Side-chain changes in a minibinder against Cupin

The target is Cupin, with this sequence: MLYKRDENAGGYFEPAAGVGIKSMVYGEKTHMCEFKLRKGSRLPDHSHPHEQTGLVVSGRIIINIDGKDFDAGPGDAWCIAGGVTHRAEVIDDSIVVEVFSPRREDYISRMGPGPDIPERKATPQP

The starting minibinder has this sequence: QNQNVGPEGYTEEEMLLNMLQGLLREMERLKNSSDPADRRRYRESIEQYRDILRVLREYRRSQ

This is the structural model for those sequences.
């Protein structure tokens, strides 16, 4: 499976205002997603059984993993084991890539090929 | 095969409920603080709870 960003505009699932999640590619064991994050947004505390690794492509976030804050900018990365509680605060408009294992089926079922995938508030503002 | 109820049973509804539970814990932690930053975070958590609840209601309606 190959993914070209300029050929795959839109298709973001927005479970919280200013937090857009797009499936990029996935296979048998891993699932790569783009998170498009508006400055001032939050992803609240949550956990899931999937292990994840993340990388800030651009912007800046503070990610809290198991109660500890981690200030992350471009090139910074993390691993969150399955079941570990985490949250994020978006300091600047950000693009983050996260890989989950196994696949996040909850992301795929909403982001299928259907035409009604939410596509708002992902565009940077001047 | 493992009897793991984890990833293969983890639905969009479970994701949304998990986030709502996280917001309730945050609100409980902050509700008695007089610190101005905590008061803002408390109000923001209430607003985000409402937004995620709306998303959950839309998901359930589409079932």
């Amino acid at each position: 499976m190959l993914y070209k960003r300029d050929e795959n505009a839109g298709g973001y699932f927005e479970p919280a205002a200013g937090v857009g999640i797009k499936s990029m590619v996935y296979g048998e064991k891993t699932h790569m997603c783009e998170f498009k994050l508006r400055k001032g947004s939050r992803l609240p505390d949550h956990s899931h059984p999937h292990e994840q690794t993340g990388l800030v492509v651009s912007g800046r976030i503070i990610i809290n993993i198991d109660g500890k804050d981690f200030d992350a900018g471009p090139g910074d990365a993390w691993c969150i084991a399955g079941g570990v509680t985490h949250r994020a605060e978006v300091i600047d408009d950000s693009i983050v890539v996260e890989v989950f294992s196994p696949r996040r089926e909850d992301y795929i079922s909403r982001m299928g090929p259907g035409p009604d995938i939410p596509e708002r508030k992902a565009t940077p503002q001047p | 095969q493992n009897q793991n109820v984890g990833p293969e049973g983890y639905t969009e509804e479970e994701m949304l409920l998990n986030m709502l539970q996280g917001l309730l814990r945050e609100m409980e932690r902050l509700k008695n603080s007089s610190d101005p930053a905590d008061r803002r975070r408390y109000r923001e958590s209430i607003e985000q709870y409402r937004d995620i609840l709306r998303v959950l209601r839309e998901y359930r309606r589409s079932q």

None of these binders has been made or tested, so the structures and the effects on binding are all computed rather than measured.

The first mutant carries I52→L in the binder's second helix, where isoleucine rests against the target's A16 and P44. The change is predicted to be deleterious. Leucine gives up both contacts and only grazes the target's P15. The two side chains are the same size, so the position of the branch probably matters to the fit.

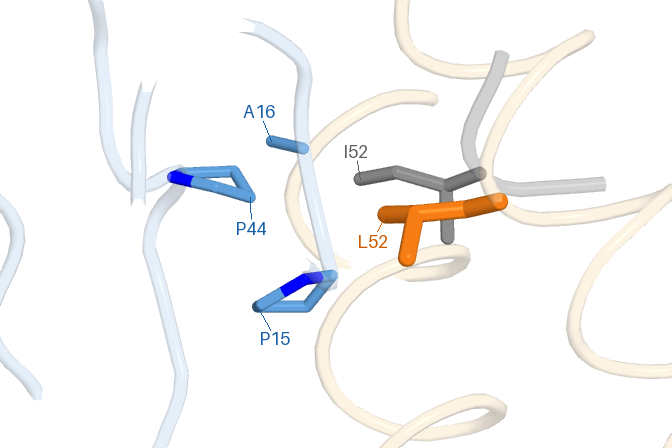
I52→L beside the target's P15, A16 and P44, with the old side chain in gray, the new one in orange and target residues in blue. Here and below, any dashes link polar atoms that lie close in one sampled model; the text follows the consensus of the predictions, so the two can differ.

Y10→N alters a binder loop. The tyrosine hydrogen-bonds to the backbone of the target's S47 and lies against its H48, P49, H50 and D106. Computed binding goes down sharply, and the binder can no longer be placed reliably on the target. Asparagine is probably too small to cover the surface that the aromatic ring spans.

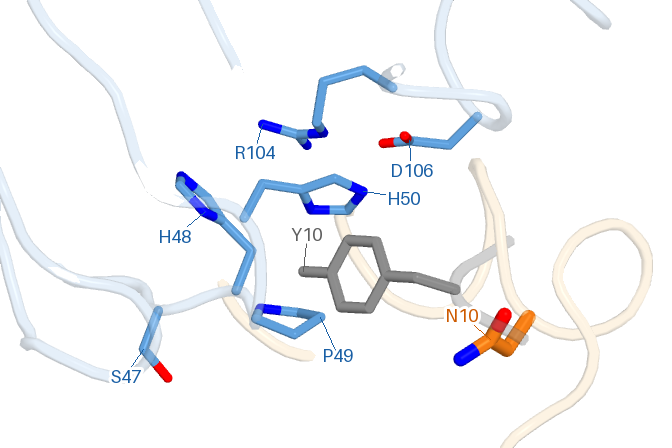
Y10→N, overlaid on the baseline pose, with the target's S47, H48, P49, H50, R104 and D106.

R41→E reverses a charge in the second helix, where arginine forms a salt bridge with the target's E89 but also sits near its positively charged R42. This mutant comes out behind in the prediction. Glutamate loses the bridge and hardly reaches R42, which suggests that pairing with E89 is worth more than relieving the repulsion.

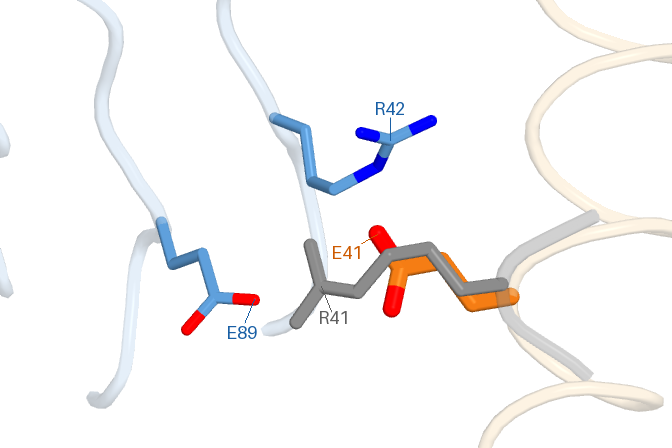
R41→E with the target's R42 and E89.

The next mutant combines Y10→M, Q48→M and E58→I. In the baseline, still the starting design, Y10 lies along the target's S47 to H50 and D106, Q48 hydrogen-bonds to the target's R42 backbone and touches its P44, and E58 just brushes the target's R110. The combination is computed to be strongly unfavorable, with no dependable bound structure. Losing the tyrosine could be enough to explain this, but the three effects cannot be separated.

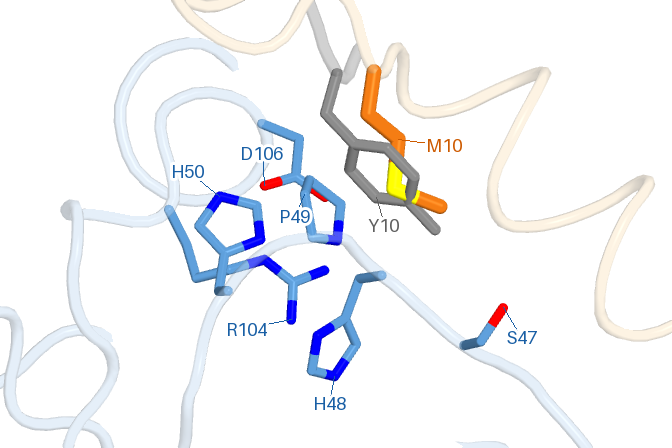
Y10→M with the target's S47, H48, P49, H50, R104 and D106.

E26→V, in the first helix, replaces a glutamate that makes only marginal contact with the target's R42. It is predicted to be highly deleterious, and the binder's placement becomes uncertain. So faint a contact does not explain the result. Longer-range attraction to R42 may matter, or valine may suit the helix poorly.

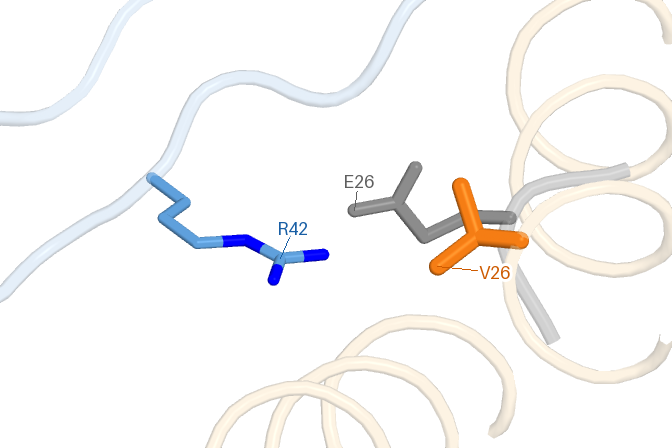
E26→V, overlaid on the baseline pose, near the target's R42.

Q48→E puts an acid in place of the amide that bonds to the target's R42 backbone and leans on its P44. Computed binding falls steeply, and no trustworthy pose emerges. Glutamate has nearly the shape of glutamine, so the likely problem is its charge, which is costly to shield from water at an interface.

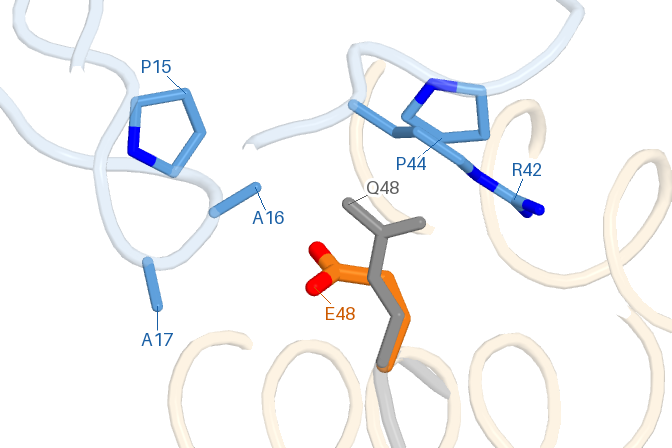
Q48→E, overlaid on the baseline pose, with the target's P15, A16, A17, R42 and P44.

Further along the second helix, V55→R replaces a valine that scarcely reaches the target's E14 and P15. The change is predicted to be beneficial, and this mutant becomes the baseline. Arginine hydrogen-bonds to the target's E14 backbone and lies across its P15 and A16. Its length seems to close a gap, with the carbon chain supplying packing and the polar tip a hydrogen-bond donor.

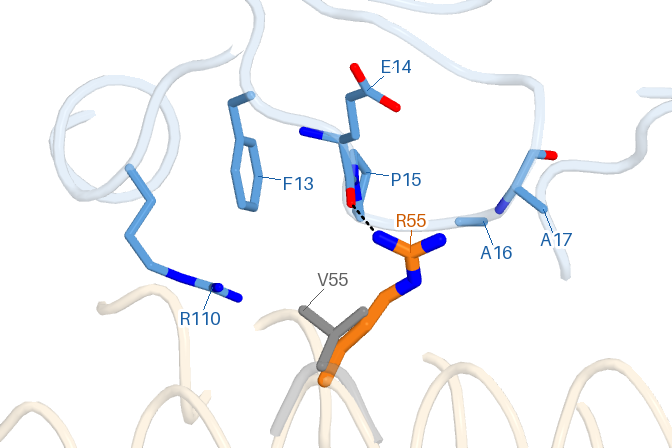
V55→R with the target's F13 to A17 and R110.

L23→Y enlarges a first-helix residue that sits against the target's P44. The mutant comes out far behind the new baseline in the prediction. Tyrosine still touches P44, but contacts shift elsewhere. The binder's Q48 trades its bond to the target's R42 backbone for one to the A17 backbone, and the binder's R41 gains a backbone hydrogen bond with R42. The binder's E12 and M19 lose their packing against the target's F13 and H46, respectively. The larger ring probably pushes the binder out of its seat.

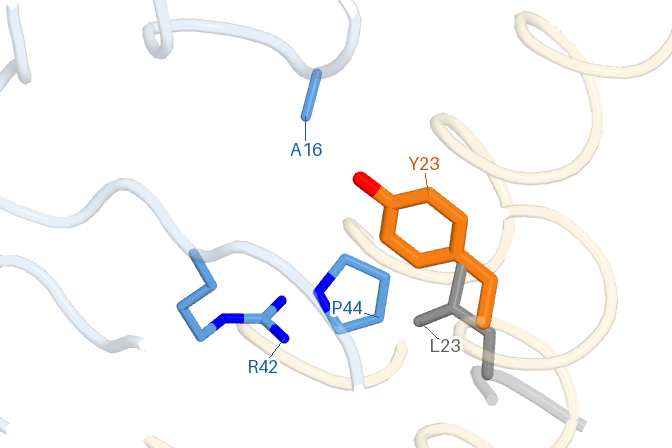
L23→Y with the target's A16, R42 and P44.

R55→F exchanges the arginine that bonds to the target's E14 backbone and covers its P15 and A16 for an aromatic residue. This is computed to be very unfavorable. Phenylalanine contacts the target's F13, E14 and P15, while the binder's M19 comes away from P15. The ring cannot supply the hydrogen bond, and its packing apparently does not compensate.

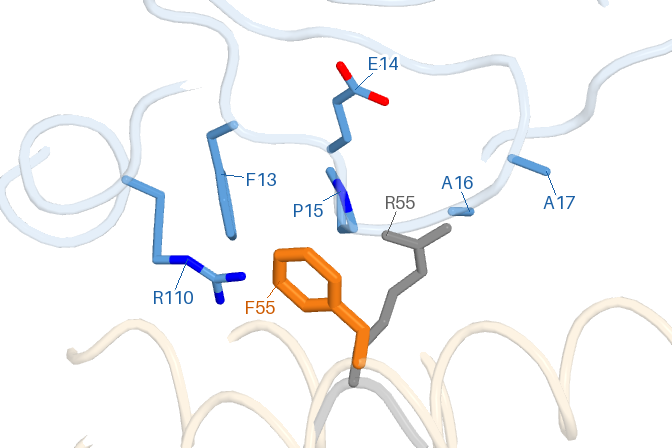
R55→F with the target's F13 to A17 and R110.

E8→Q removes a charge from a binder loop residue that has no lasting contact with the target. The change is predicted to be neutral and is not kept. Glutamine does not engage the target either, so there is probably little here to gain or lose.

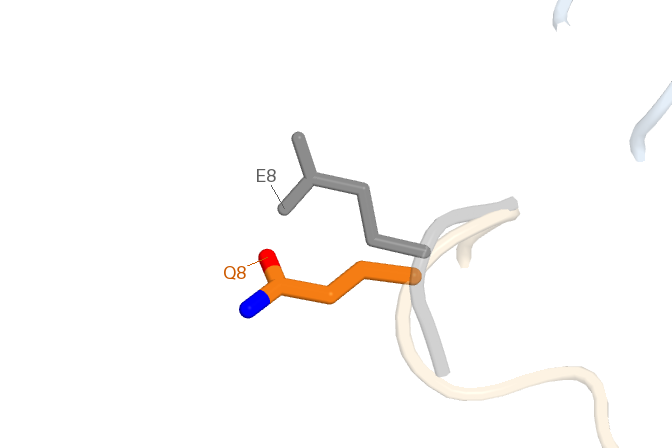
E8→Q, with no target residue near enough to be drawn.

P7→L, E12→H and Y59→Q come together in the next mutant. The binder's P7 nestles against the target's P49, H50 and P102. Its E12 touches the target's F13, hydrogen-bonds to S109 and forms a salt bridge with R110, while its Y59 only skims those last two residues. Computed binding goes down a long way. Leucine keeps the proline's partners, histidine lies against F13 and R110, and both histidine and glutamine hydrogen-bond to R110. The salt bridge is gone, however, and the binder's M15 loses contact with F13. Hydrogen bonds may be a poor substitute for the charge pair, though no single change can be blamed.

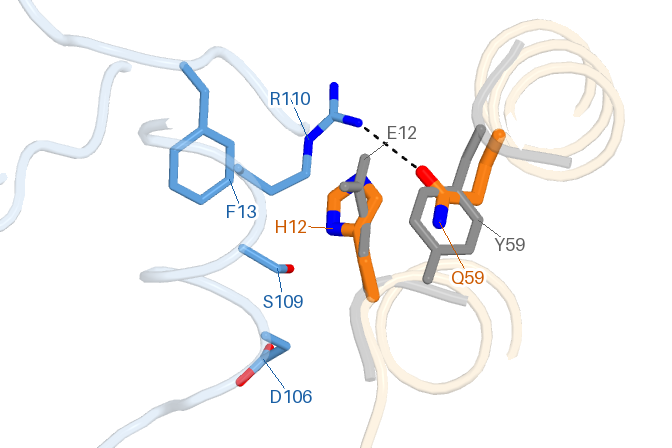
E12→H and Y59→Q with the target's F13, D106, S109 and R110.

N18→S shortens a first-helix residue that touches the target's H46 and hydrogen-bonds to its S47 backbone. The mutant comes out ahead in the prediction, so S18 joins R55 in the baseline. Serine preserves both interactions, and the binder's I52 regains a contact with the target's P44 that it has in the starting design. Making the same bond with a shorter side chain may let the binder settle closer.

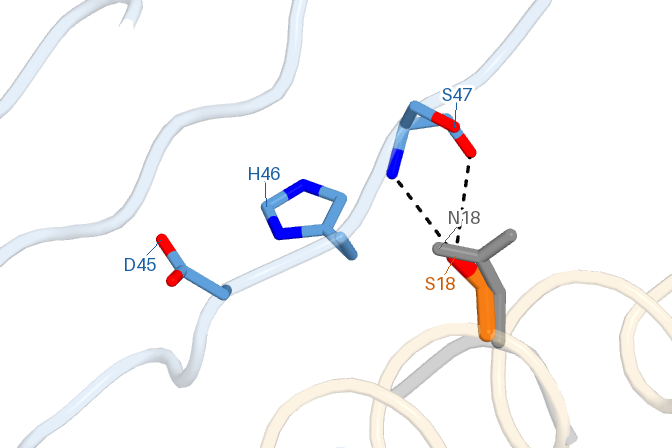
N18→S with the target's D45, H46 and S47.

R55→Y again replaces the arginine lying along the target's E14, P15 and A16. The change is computed to be unfavorable. Tyrosine instead meets the target's F13 and hydrogen-bonds to its R110, while the binder's L16 and I52 lose touch with the target's P15 and P44, respectively. As with phenylalanine, a ring here seems to sacrifice the E14 backbone bond and disturb packing elsewhere.

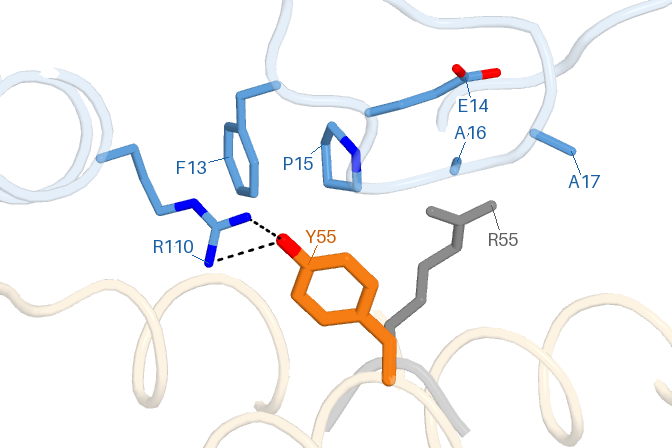
R55→Y with the target's F13 to A17 and R110.

E58→Q neutralizes a second-helix glutamate that has only a glancing contact with the target's R110. Computed binding stays about level, and the baseline keeps E58. Glutamine finds no steady partner, suggesting that this charge contributes little.

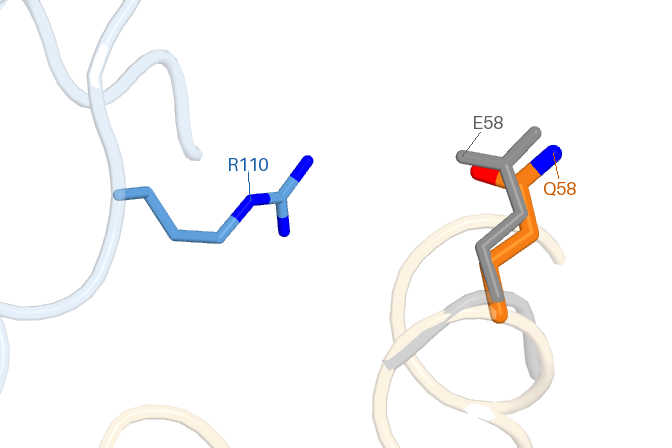
E58→Q near the target's R110.

M19→G removes a first-helix side chain that fits among the target's P15, P44 and H46. It is predicted to be severely deleterious, leaving no reliable bound arrangement. Glycine probably leaves a hollow where methionine joins two target loops, and its flexibility may also weaken the helix.

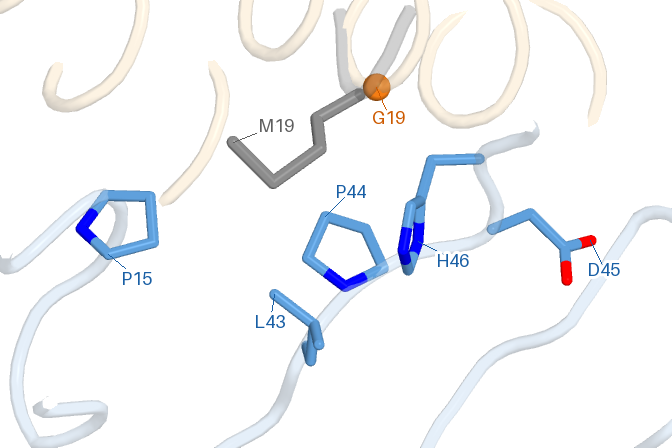
M19→G, overlaid on the baseline pose, with the target's P15, L43, P44, D45 and H46.

Another mutant brings together L16→Y, S45→D and R50→K. In the baseline, L16 rests on the target's P15, S45 hydrogen-bonds to the target's R42, and R50 makes no persistent contact. The set is computed to be favorable, and all three changes enter the baseline. Tyrosine stays on P15, aspartate forms a salt bridge with R42, and lysine remains unengaged. The binder's M15 and M19 give up contacts with the target's Y107 and P15, respectively. The new charge pair is a plausible source of the gain, but none of these changes is tried alone.

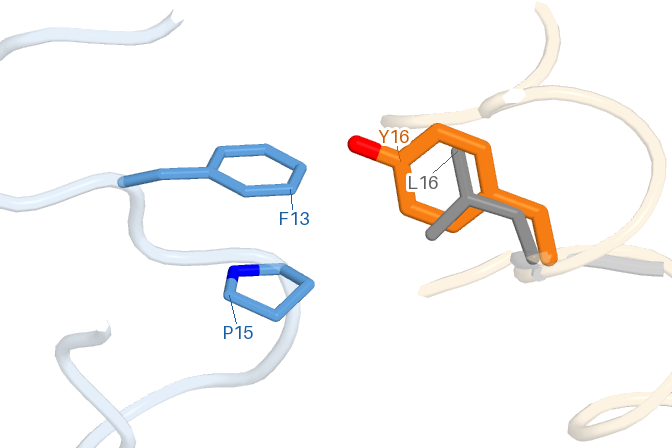
L16→Y with the target's F13 and P15.

Q48→L places a hydrophobic side chain where glutamine bonds to the target's R42 backbone and touches its P44. It is predicted to be neutral, so Q48 stays. Leucine lies against both target residues. The binder's D51 gains a hydrogen bond to the target's A17 backbone and its I52 reaches the target's A16, while its E44 loses a salt bridge with R42. These gains and losses seem to cancel. The glutamine's hydrogen bond is thus apparently replaceable, which supports charge as the trouble with glutamate here.

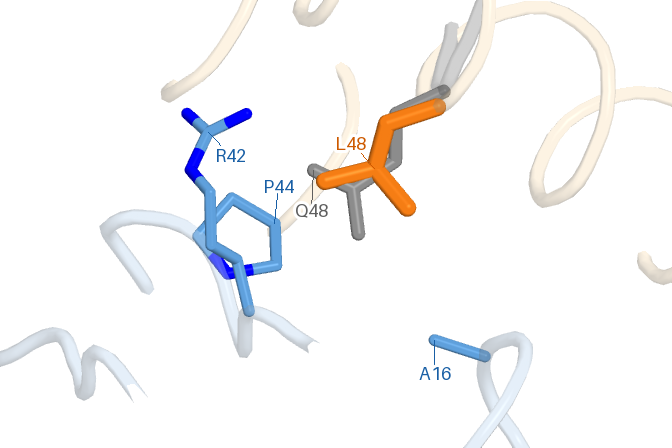
Q48→L with the target's A16, R42 and P44.

Y10→Q, Q48→M and R55→N alter three contact sites at once. The tyrosine covers the target's S47 to H50 and D106, the glutamine meets its R42 and P44, and the arginine runs along its E14 to A16. The mutant comes out behind in the prediction. Q10 keeps the S47 backbone bond and touches H48 and P49, but not H50 or D106, and the binder's P7 loses its hold on the target's P49, H50 and P102. M48 lies against R42 and P44, and N55 bonds to the target's P15 backbone. Reduced packing by the binder's loop is a likely contributor, although the changes cannot be judged separately.

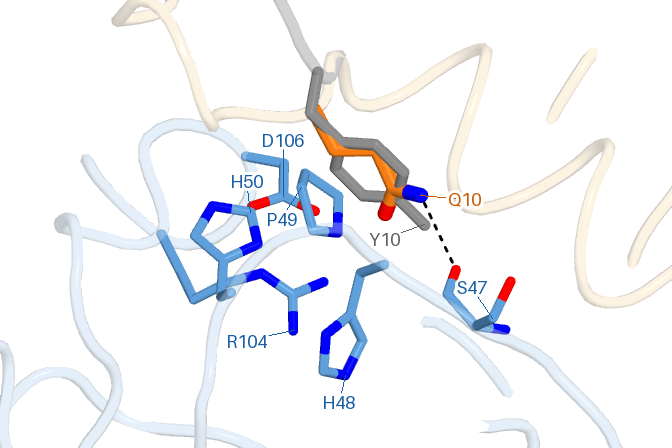
Y10→Q with the target's S47, H48, P49, H50, R104 and D106.

The best design overall carries L16→Y, N18→S, S45→D, R50→K and V55→R. It comes out far ahead of the starting design in the prediction, and its interface is modelled with confidence.

Its sequence is: QNQNVGPEGYTEEEMYLSMLQGLLREMERLKNSSDPADRRRYREDIEQYKDILRRLREYRRSQ

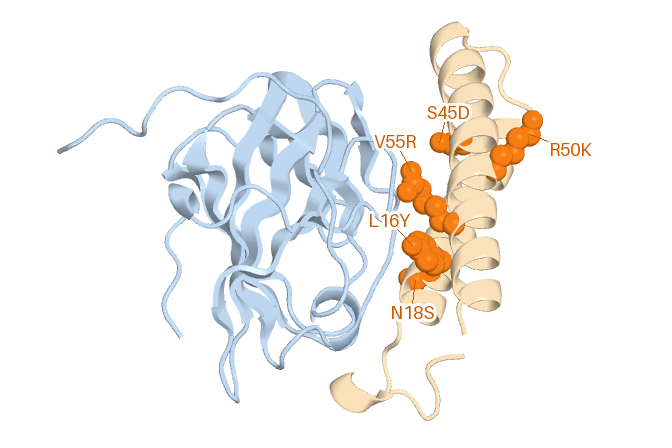
The whole final complex, with the target in pale blue, the binder in pale orange and the side chains that differ from the start as orange spheres.

Against this target, the predictions favor a binder that packs closely against the loops around the target's P15, P44 and P49 and hydrogen-bonds to exposed backbone. In the binder, that means tyrosine at position 10 to cover the target's H48 to H50, with P7 alongside, and methionine at 19 against the target's P44 and H46. Serine is preferred to asparagine at binder position 18 for bonding to the target's S47, and a long donor, arginine, suits position 55 for reaching the target's E14. Around the target's P44, the favored binder residues are leucine at 23, isoleucine at 52, and an uncharged glutamine or leucine at 48.

The predictions also favor complementary charges around this packing. In the best design, the binder's E12 pairs with the target's R110, its E44 and D45 with the target's R42, and its R41 with the target's E89, though only the last pairing is probed by a single change at that position. The binder's E26 is worth keeping despite its faint contact, whereas its charges at 8 and 58 appear dispensable. The binder changes to avoid, as computed, are shrinking Y10 or M19, putting an aromatic ring at 23 or 55, moving the branch at 52, and placing an acid at 41 or 48.